# Antibody recognition of a Rosistilla HEAT repeat protein

Target, a HEAT repeat domain-containing protein from Rosistilla (possibly a single domain of it): MPELEEVIDQLWLHNTFAEDPWTVDRAFAAIRDDGEIAIDGLIWALGHKDVGLKLLALRLLREFGEEAKRALQAVEKCLLDGNRLVRIAAGETVRLMQKFADQV

Starting antibody Fv: VH: EVQLQQSGPGLVKPSQTLSLTCAISGDSISRSTASWNWIRQSPSRGLEWLGRTYYADKWENDYAVSVKSRITINPDTSKNQFSLQLNSVTPEDTAVYYCARLTVDLGSSGENVIRAVWGQGTMVTVSS VL: QAVVTQPASVSGSPGQSITISCTGTSSDDDYSDPASWYQQHPGKAPKLIIYEASQRPSGISYRFSGSKSGNTASLTISGLQAEDEANYYCSSDPTMPSFGGGTKVTVL

Here is the predicted structure of the unmutated complex.
């Protein structure tokens, strides 16, 4: 079973400023079966200062979909991020997550 | 209807601590898409952002590099207020001090919508 | 020094259009924050009138328009009116602003 440290290592391995579908696909494949540990790693990444890591985490949270809805508060914090690209990605992610929050 | 009301002394002696308070009505200081800012304005430096506090799952602070060693911004959730403390002031800290709420919301097309609400301003003079 | 540069003053007659420029020190257009613009009348706090280069907050007149080209942002005030006489500030970061030196607009 992967530990949180292993999820974090995968996130750093795939860290990039450029949005690349190949990189996103490989990063997601590396962590998608780790369940809540993957989500914990993505929330950790949103609290990090590195812009590329935050952008990757926001993109991967969208890939997890409803499974990631507990990350909503951490994503909302990124709407106040000092980096414009992070703010845009956060908005896209909040919009997706709000669809899941409307469930009874 | 959101209003920010500032208070605090307008005269501070050099080397002392400048303390100002901003009271919030019509909104909660804990609102997750809002940040609570201090900005000052002087003839010599113009408008200068000093720092902010905001709540997510915990309180966070960001401070301008120029004042980072001397500034503290504290929320007070029980009074729905936030404060500015600026240590070791000099006459160069003489300015009008503003508090401001900055919000980021989602628009109908998914765009970020930015709004700002400012307090009335407090003239603070640092002089012997 | 301010991160962004504005002219000290601009003047125009009622009904004319005026443009205020704001040039940043960064040349990285694709990743730079779009400018925000603030209007400040004497004795009052600044008011946000343009964000994201060209978006107007609710309640801001269509006479105010913003644009960006390269590392230069522009605020245009069309149909100039007496109440437009104020100081105008640009900033390059809407969340942790870095303000320009301000431009005094005079209506002749």
């Amino acid at each position: 079973m992967p530990e949180l440290e292993e999820v974090i290592d995968q996130l750093w391995l795939h860290n990039t400023f450029a949005e690349d579908p190949w990189t996103v696909d490989r990063a997601f494949a590396a962590i998608r079966d780790d369940g809540e540990i993957a989500i914990d790693g993505l929330i950790w990444a949103l609290g990090h200062k590195d812009v590329g890591l935050k952008l990757l985490a926001l993109r991967l949270l969208r890939e997890f979909g409803e499974e990631a809805k507990r990350a909503l508060q951490a994503v909302e914090k990124c709407l106040l991020d000092g980096n414009r690209l992070v703010r845009i990605a956060a908005g896209e992610t909040v919009r997706l997550m709000q669809k899941f929050a409307d469930q009874v | 209807e959101v209003q920010l009301q500032q208070s605090g002394p307008g005269l501070v002696k050099p080397s002392q601590t400048l303390s100002l308070t901003c009271a919030i009505s019509g909104d909660s200081i804990s609102r997750s898409t809002a940040s609570w800012n201090w900005i000052r304005q002087s003839p010599s430096r113009g408008l200068e952002w000093l720092g902010r506090t905001y709540y997510a799952d915990k309180w966070e602070n960001d401070y301008a590099v120029s004042v980072k060693s001397r500034i503290t911004i504290n929320p007070d959730t029980s009074k729905n207020q936030f404060s500015l403390q600026l240590n070791s002031v000099t006459p160069e800290d003489t300015a009008v001090y503003y508090c401001a709420r900055l919000t980021v919301d989602l628009g109908s097309s998914g765009e970020n919508v930015i709004r700002a609400v400012w307090g009335q301003g407090t003239m603070v003079t640092v002089s012997s | 020094q301010a991160v962004v540069t504005q002219p000290a003053s601009v003047s125009g007659s009622p009904g004319q259009s005026i443009t205020i420029s704001c040039t940043g020190t960064s040349s990285d257009d694709d990743y730079s924050d779009p400018a925000s613009w603030y209007q400040q009348h004497p004795g009052k706090a600044p008011k946000l009138i343009i964000y994201e280069a060209s978006q107007r907050p609710s309640g801001i007149s269509y006479r105010f328009s913003g644009s960006k080209s390269g590392n230069t942002a522009s605020l245009t005030i069309s149909g100039l009116q007496a109440e437009d006489e104020a100081n105008y500030y640009c900033s390059s970061d809407p969340t942790m602003p870095s303000f320009g030196g301000g431009t005094k607009v005079t209506v002749l």

The site was largely helical and ran from L72 to Q98. Nonpolar L79, L80 and V94 lay among acidic E76 and basic K77, R84, R87 and R95. Target residues appear without a prefix, while H: and L: mark the antibody's heavy and light chains, each numbered sequentially.

All structures and outcomes were computed, and none was confirmed by experiment. Each step was compared with the incumbent, the best design up to that point.

## The light chain and CDR-H3 along R84, R87 and R95

In step 1, our calculations indicated that L:E52->G + L:P94->M strongly disfavored complex formation. L:E52 in CDR-L2 had formed a salt bridge with R84, and L:P94 in CDR-L3 had grazed R87. The variant could not be placed reliably on the target. Removing the charge partner of R84 was a plausible cause, but so was losing a proline that stiffened its loop. The starting design remained the incumbent.

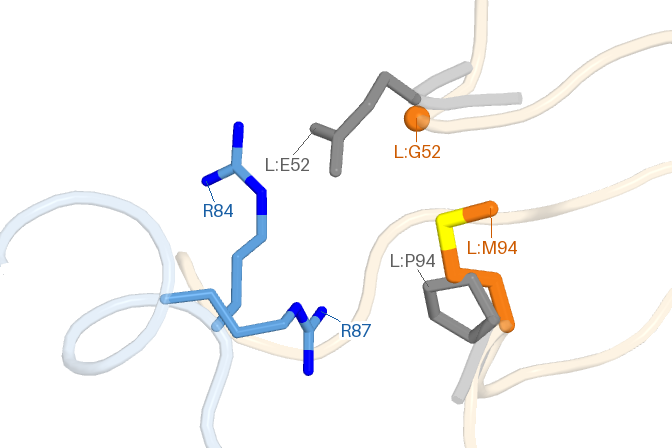
L:E52->G + L:P94->M overlaid on the starting pose near R84 and R87, with old side chains gray, new ones orange and target residues blue. Only one of the repeated predictions is pictured each time, with dashes for its possible hydrogen bonds; some don't hold up in repeat predictions, and the text doesn't count them.

For step 2, H:S108->E + H:V113->Y in CDR-H3, the predicted direction of binding was upward. Neither position held a steady contact before or after. Elsewhere, H:N112 and the backbone of H:E111 gained hydrogen bonds to R95, and H:T33 settled against E76, while H:L106 left G91. The effect was probably indirect, perhaps through loop shape, and could not be assigned to either change. Both were carried forward.

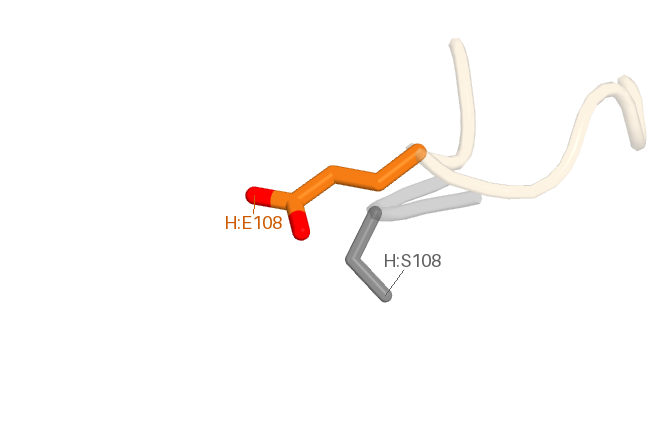
H:S108->E, with no target residue near enough to draw.

Step 3 tried H:N112->L + L:S32->D, and predicted binding went down. H:N112 had hydrogen-bonded to R95 and the backbone of R87, whereas leucine, lacking a polar side chain, only rested against R87. Position L:32 in CDR-L1 brushed R84 in both forms. The H:E111 bond to R95 also vanished, as did the packing of L:Y31 on L85 and L:D33 on R84. These combined losses may have explained the decline, and the pair was dropped.

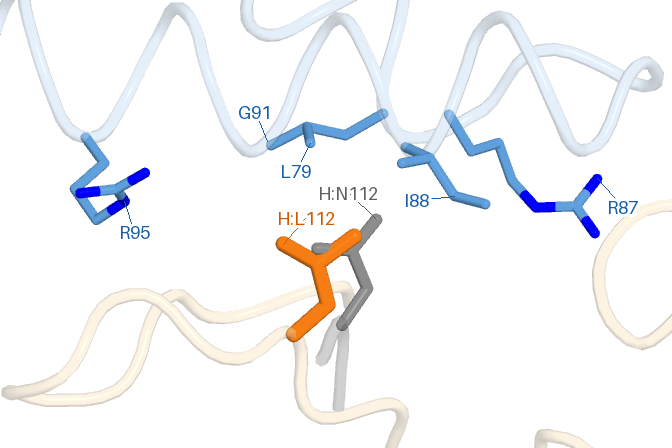
H:N112->L among L79, R87, I88, G91 and R95.

## CDR-H1 at E76 and the loops across the site

Judged against the incumbent, H:T33->R in step 4 conferred improved binding in the model. Threonine had merely lain against E76. Arginine formed a salt bridge with it and also packed against L79, although neighboring H:S32 gave up its hydrogen bond to E76. A long side chain with a positive tip apparently suited this spot, where an acid adjoined a nonpolar patch. The change was kept.

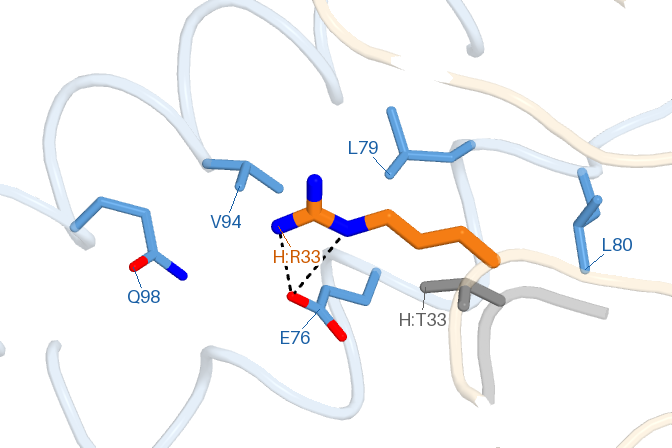
H:T33->R with E76, L79, L80, V94 and Q98.

In step 5, L:D33->E had no appreciable computed effect. Glutamate preserved the salt bridge with R87 and the packing on R84, and added a hydrogen bond to the R84 backbone. Either acid seemed adequate for this basic patch, and the incumbent stood.

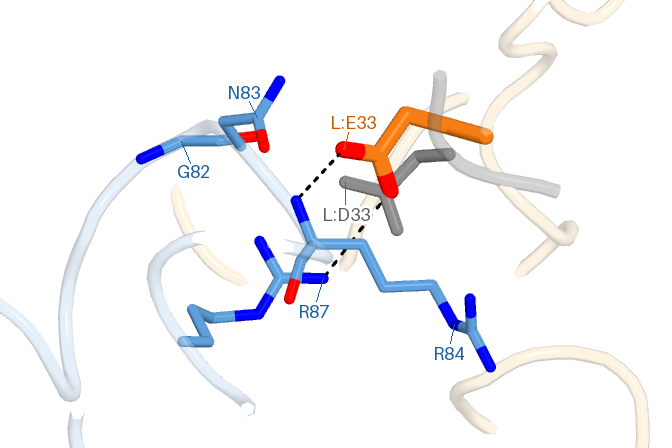
L:D33->E beside G82, N83, R84 and R87.

Calculations for step 6 indicated that H:G107->S was neutral toward complex formation. This CDR-H3 position hydrogen-bonded to R95 through its backbone, which serine could do as well as glycine. L:P94 gained packing on R87 without evident benefit, and the change was not adopted.

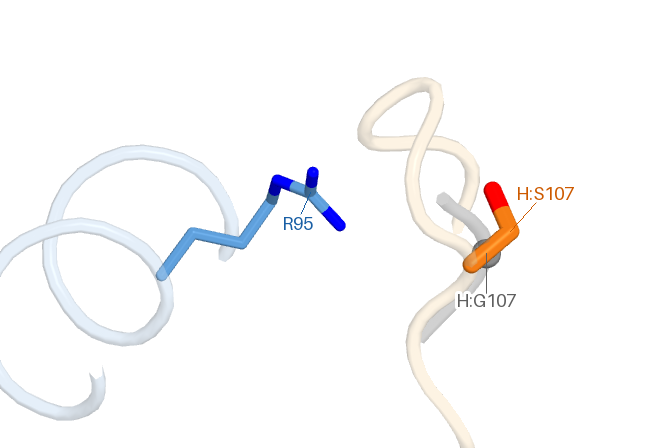
H:G107->S next to R95.

Step 7 combined H:S32->R + H:L106->V + L:S32->D + L:D33->E, and binding was predicted to rise. Where serine had only skimmed E76, H:R32 packed on both Q73 and E76. The smaller H:V106 retained L79, V94 and R95 and added G91, whose lack of a side chain allows a close approach. Position L:32 had no steady contact in either form, and L:E33 kept the contacts of the aspartate.

H:R33 also gained a hydrogen bond to Q98, while the backbones of H:G107 and H:E111 lost theirs to R95. The added heavy-chain contacts offered a reasonable explanation, but no single change could be credited. All four entered the incumbent.

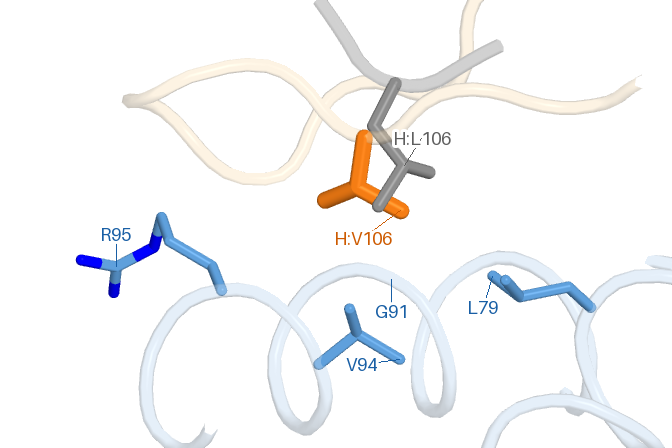
H:L106->V against L79, G91, V94 and R95.

## The CDR-H3 loop near R95

With H:E111->T in step 8, predicted binding stayed put. Neither glutamate nor threonine engaged the target steadily, so the charge there seemed dispensable. The incumbent was retained.

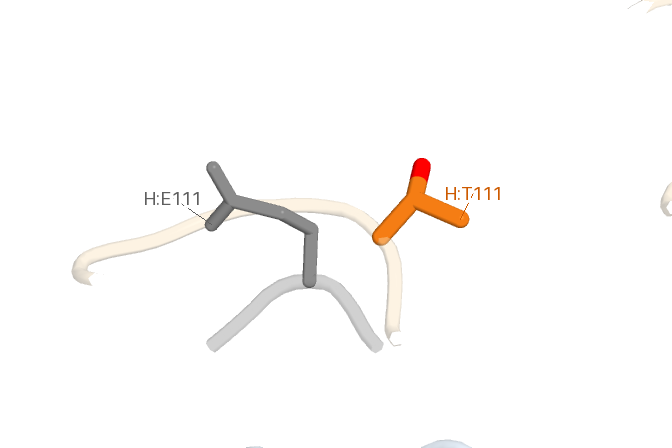
H:E111->T, with no target residue in drawing range.

Relative to the incumbent, H:G107->T in step 9 conferred no change in modelled binding. Glycine by then made only glancing contact with R95, and threonine did no more. It was not taken up.

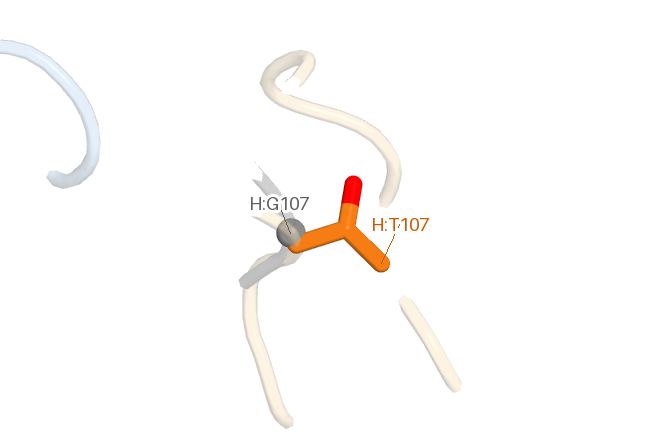
H:G107->T, with no target residue close enough to show.

## The heavy chain from Q73 to L80, with the CDR-H3 flank

In step 10, H:R32->P + H:S35->E was computed to be highly unfavorable. Proline lost the arginine's packing on Q73 and E76, glutamate scarcely reached L80 where serine had fitted against it, and H:R33 lost its bond to Q98. Proline may have distorted CDR-H1, and a carboxylate was probably a poor neighbor for a leucine. Their shares could not be separated, and both were discarded.

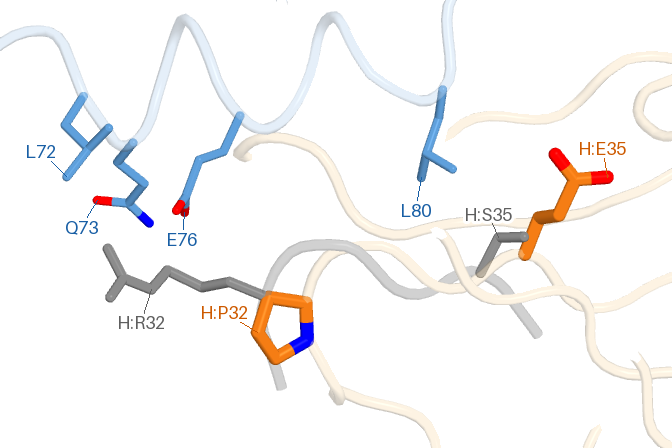
H:R32->P + H:S35->E with L72, Q73, E76 and L80.

For step 11, our calculations indicated that H:R32->L disfavored complex formation. Leucine still packed on Q73 but no longer on E76, and a new hydrogen bond from the H:A56 backbone to Q73 did not compensate. Arginine's reach and positive charge probably suited E76 better, even without a salt bridge, and it stayed.

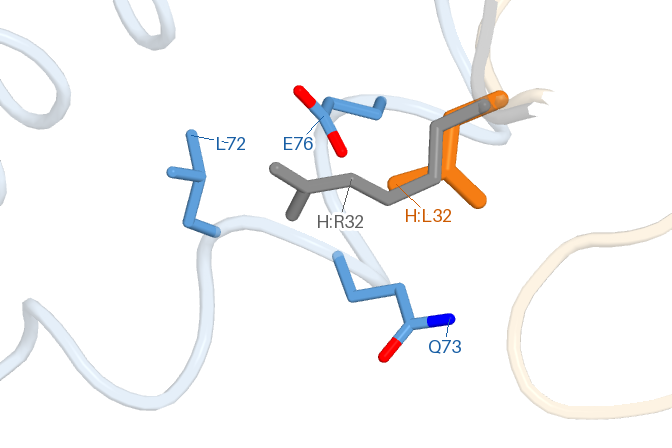
H:R32->L near L72, Q73 and E76.

Step 12 paired H:G107->T + H:E111->T, and predicted binding moved in neither direction. Position H:107 still just brushed R95, and H:111 remained out of steady contact. Changes that were neutral apart were also neutral together, and the incumbent stood.

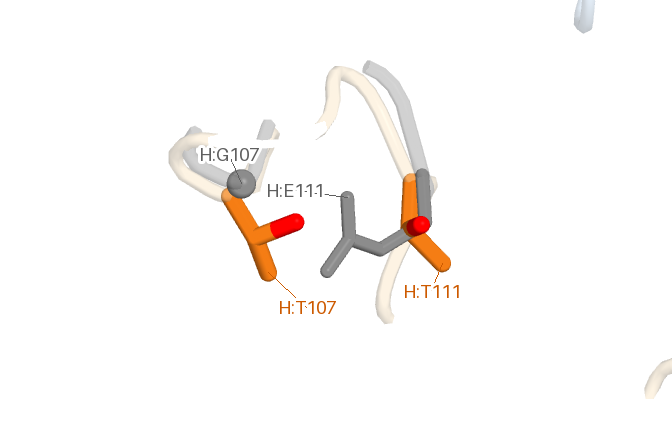
H:G107->T + H:E111->T, with no target residue near enough to draw.

With H:R33->D in step 13, predicted binding fell steeply. Aspartate kept none of the arginine's interactions with E76, L79 and Q98. It was presumably too short to span them and was repelled by E76. Arginine was retained.

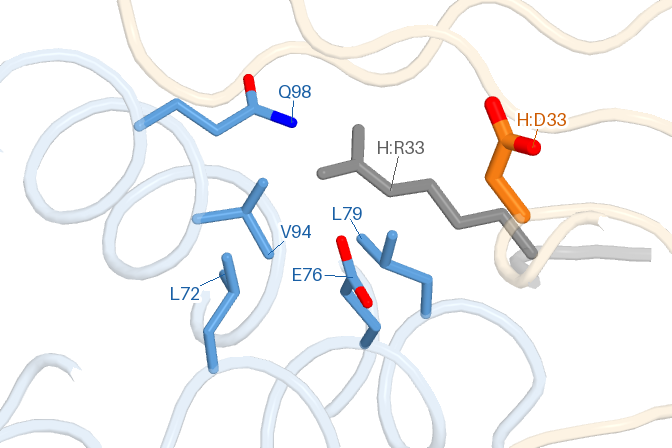
H:R33->D with L72, E76, L79, V94 and Q98.

Against the incumbent, H:R52->D in step 14 conferred greatly diminished binding in the model. This CDR-H2 arginine had packed on L80 and hydrogen-bonded to its backbone. Aspartate did neither, and L:T95 lost its packing on R87 as well. A short acid was probably unable to replace either the long stem or the hydrogen-bond donor, and the change was rejected.

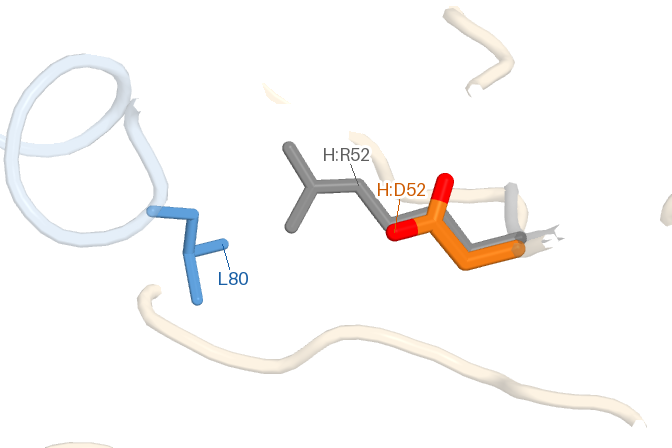
H:R52->D beside L80.

## CDR-H3 along E92, R95 and R87

In step 15, H:S109->L had no clear computed effect. Serine and leucine both barely reached E92 and R95, so the added nonpolar surface apparently found nothing to cover. Serine stayed.

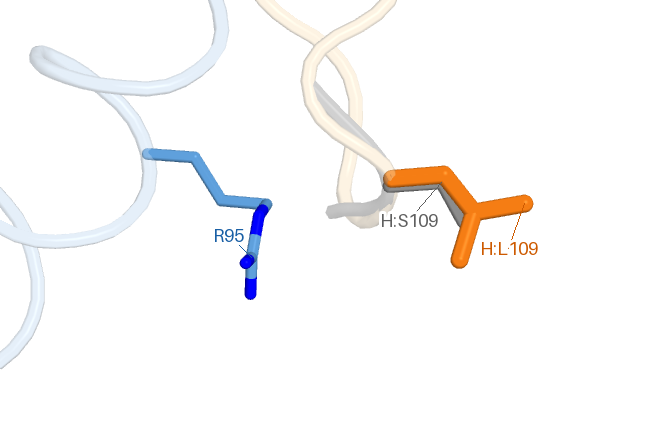
H:S109->L near R95.

Our calculations found H:G107->Y, in step 16, neutral toward complex formation. Even an aromatic ring only grazed R95, as glycine had, which suggested that side chains there faced solvent. It was not adopted.

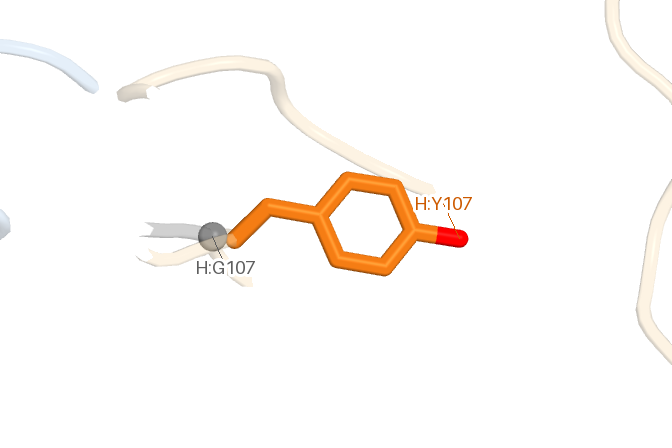
H:G107->Y, with no target residue in drawing range.

For H:S109->E in step 17, predicted binding held level. Glutamate might have paired with R95, but its contact with that residue and E92 remained as marginal as serine's. The incumbent was unchanged.

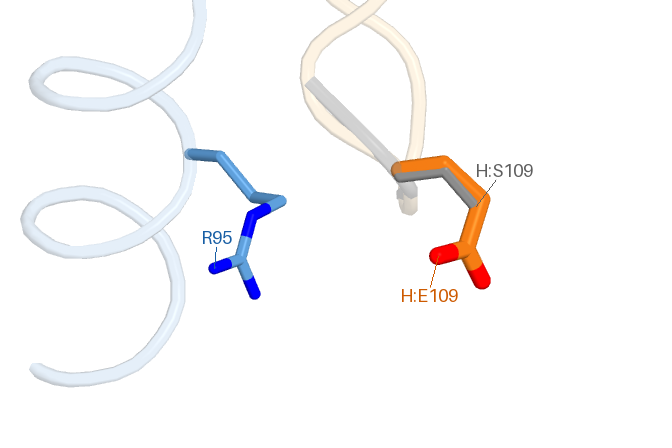
H:S109->E near R95.

Step 18 tried H:E108->R + H:N112->L, and predicted binding stayed put. Position H:108 skimmed R95 with either charge. Leucine at H:112 traded the hydrogen bond to the R87 backbone for packing on R87. L:T95 gained a bond to the D81 backbone, and H:V106 lost its packing on R95. Unlike in step 3, H:N112 had no bond to R95 to lose, which may explain the milder result, although the accompanying changes also differed. The pair was not kept.

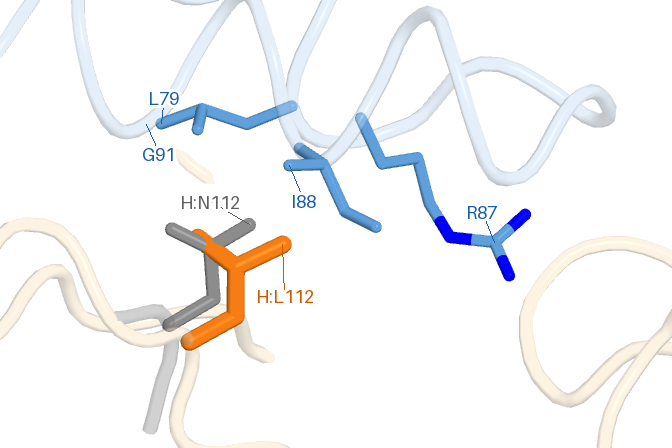
H:N112->L among L79, R87, I88 and G91.

## The interface as a whole

The best design was the one from step 7, which carried H:S32->R + H:T33->R + H:L106->V + H:S108->E + H:V113->Y + L:S32->D + L:D33->E. It had a confidently modelled interface and was predicted to bind far better than the start.

Final sequence: VH: EVQLQQSGPGLVKPSQTLSLTCAISGDSISRRRASWNWIRQSPSRGLEWLGRTYYADKWENDYAVSVKSRITINPDTSKNQFSLQLNSVTPEDTAVYYCARLTVDVGESGENYIRAVWGQGTMVTVSS VL: QAVVTQPASVSGSPGQSITISCTGTSSDDDYDEPASWYQQHPGKAPKLIIYEASQRPSGISYRFSGSKSGNTASLTISGLQAEDEANYYCSSDPTMPSFGGGTKVTVL

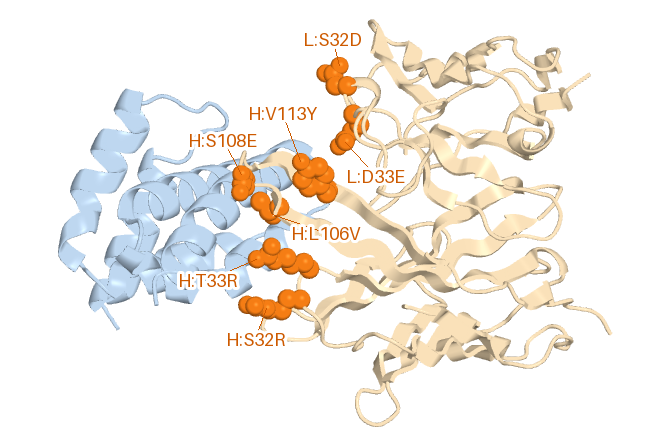
The final complex, with the target pale blue, the binder pale orange and side chains that differ from the start as orange spheres.

The predictions favored long, basic side chains facing the stretch from Q73 to L80. H:R33 had the clearest support, pairing with E76 while reaching L79 and Q98. H:R32 lay over Q73 and E76, and H:R52 held L80 and its backbone. Beside them, small H:S35 fitted against L80, and nonpolar H:V104 and H:V106 covered the patch around L79 and V94.

The target's basic residues were met by acids: H:E60 at K77, L:E52 at R84, and either aspartate or glutamate at L:33 for R87. Of these positions, only L:33 was varied alone. H:107, H:109 and H:111 tolerated every substitution tried and offered no predicted gain.

The predictions argued against aspartate at H:33 or H:52 and leucine at H:32. They also disfavored proline at H:32 together with glutamate at H:35, and the joint loss of L:E52 and L:P94.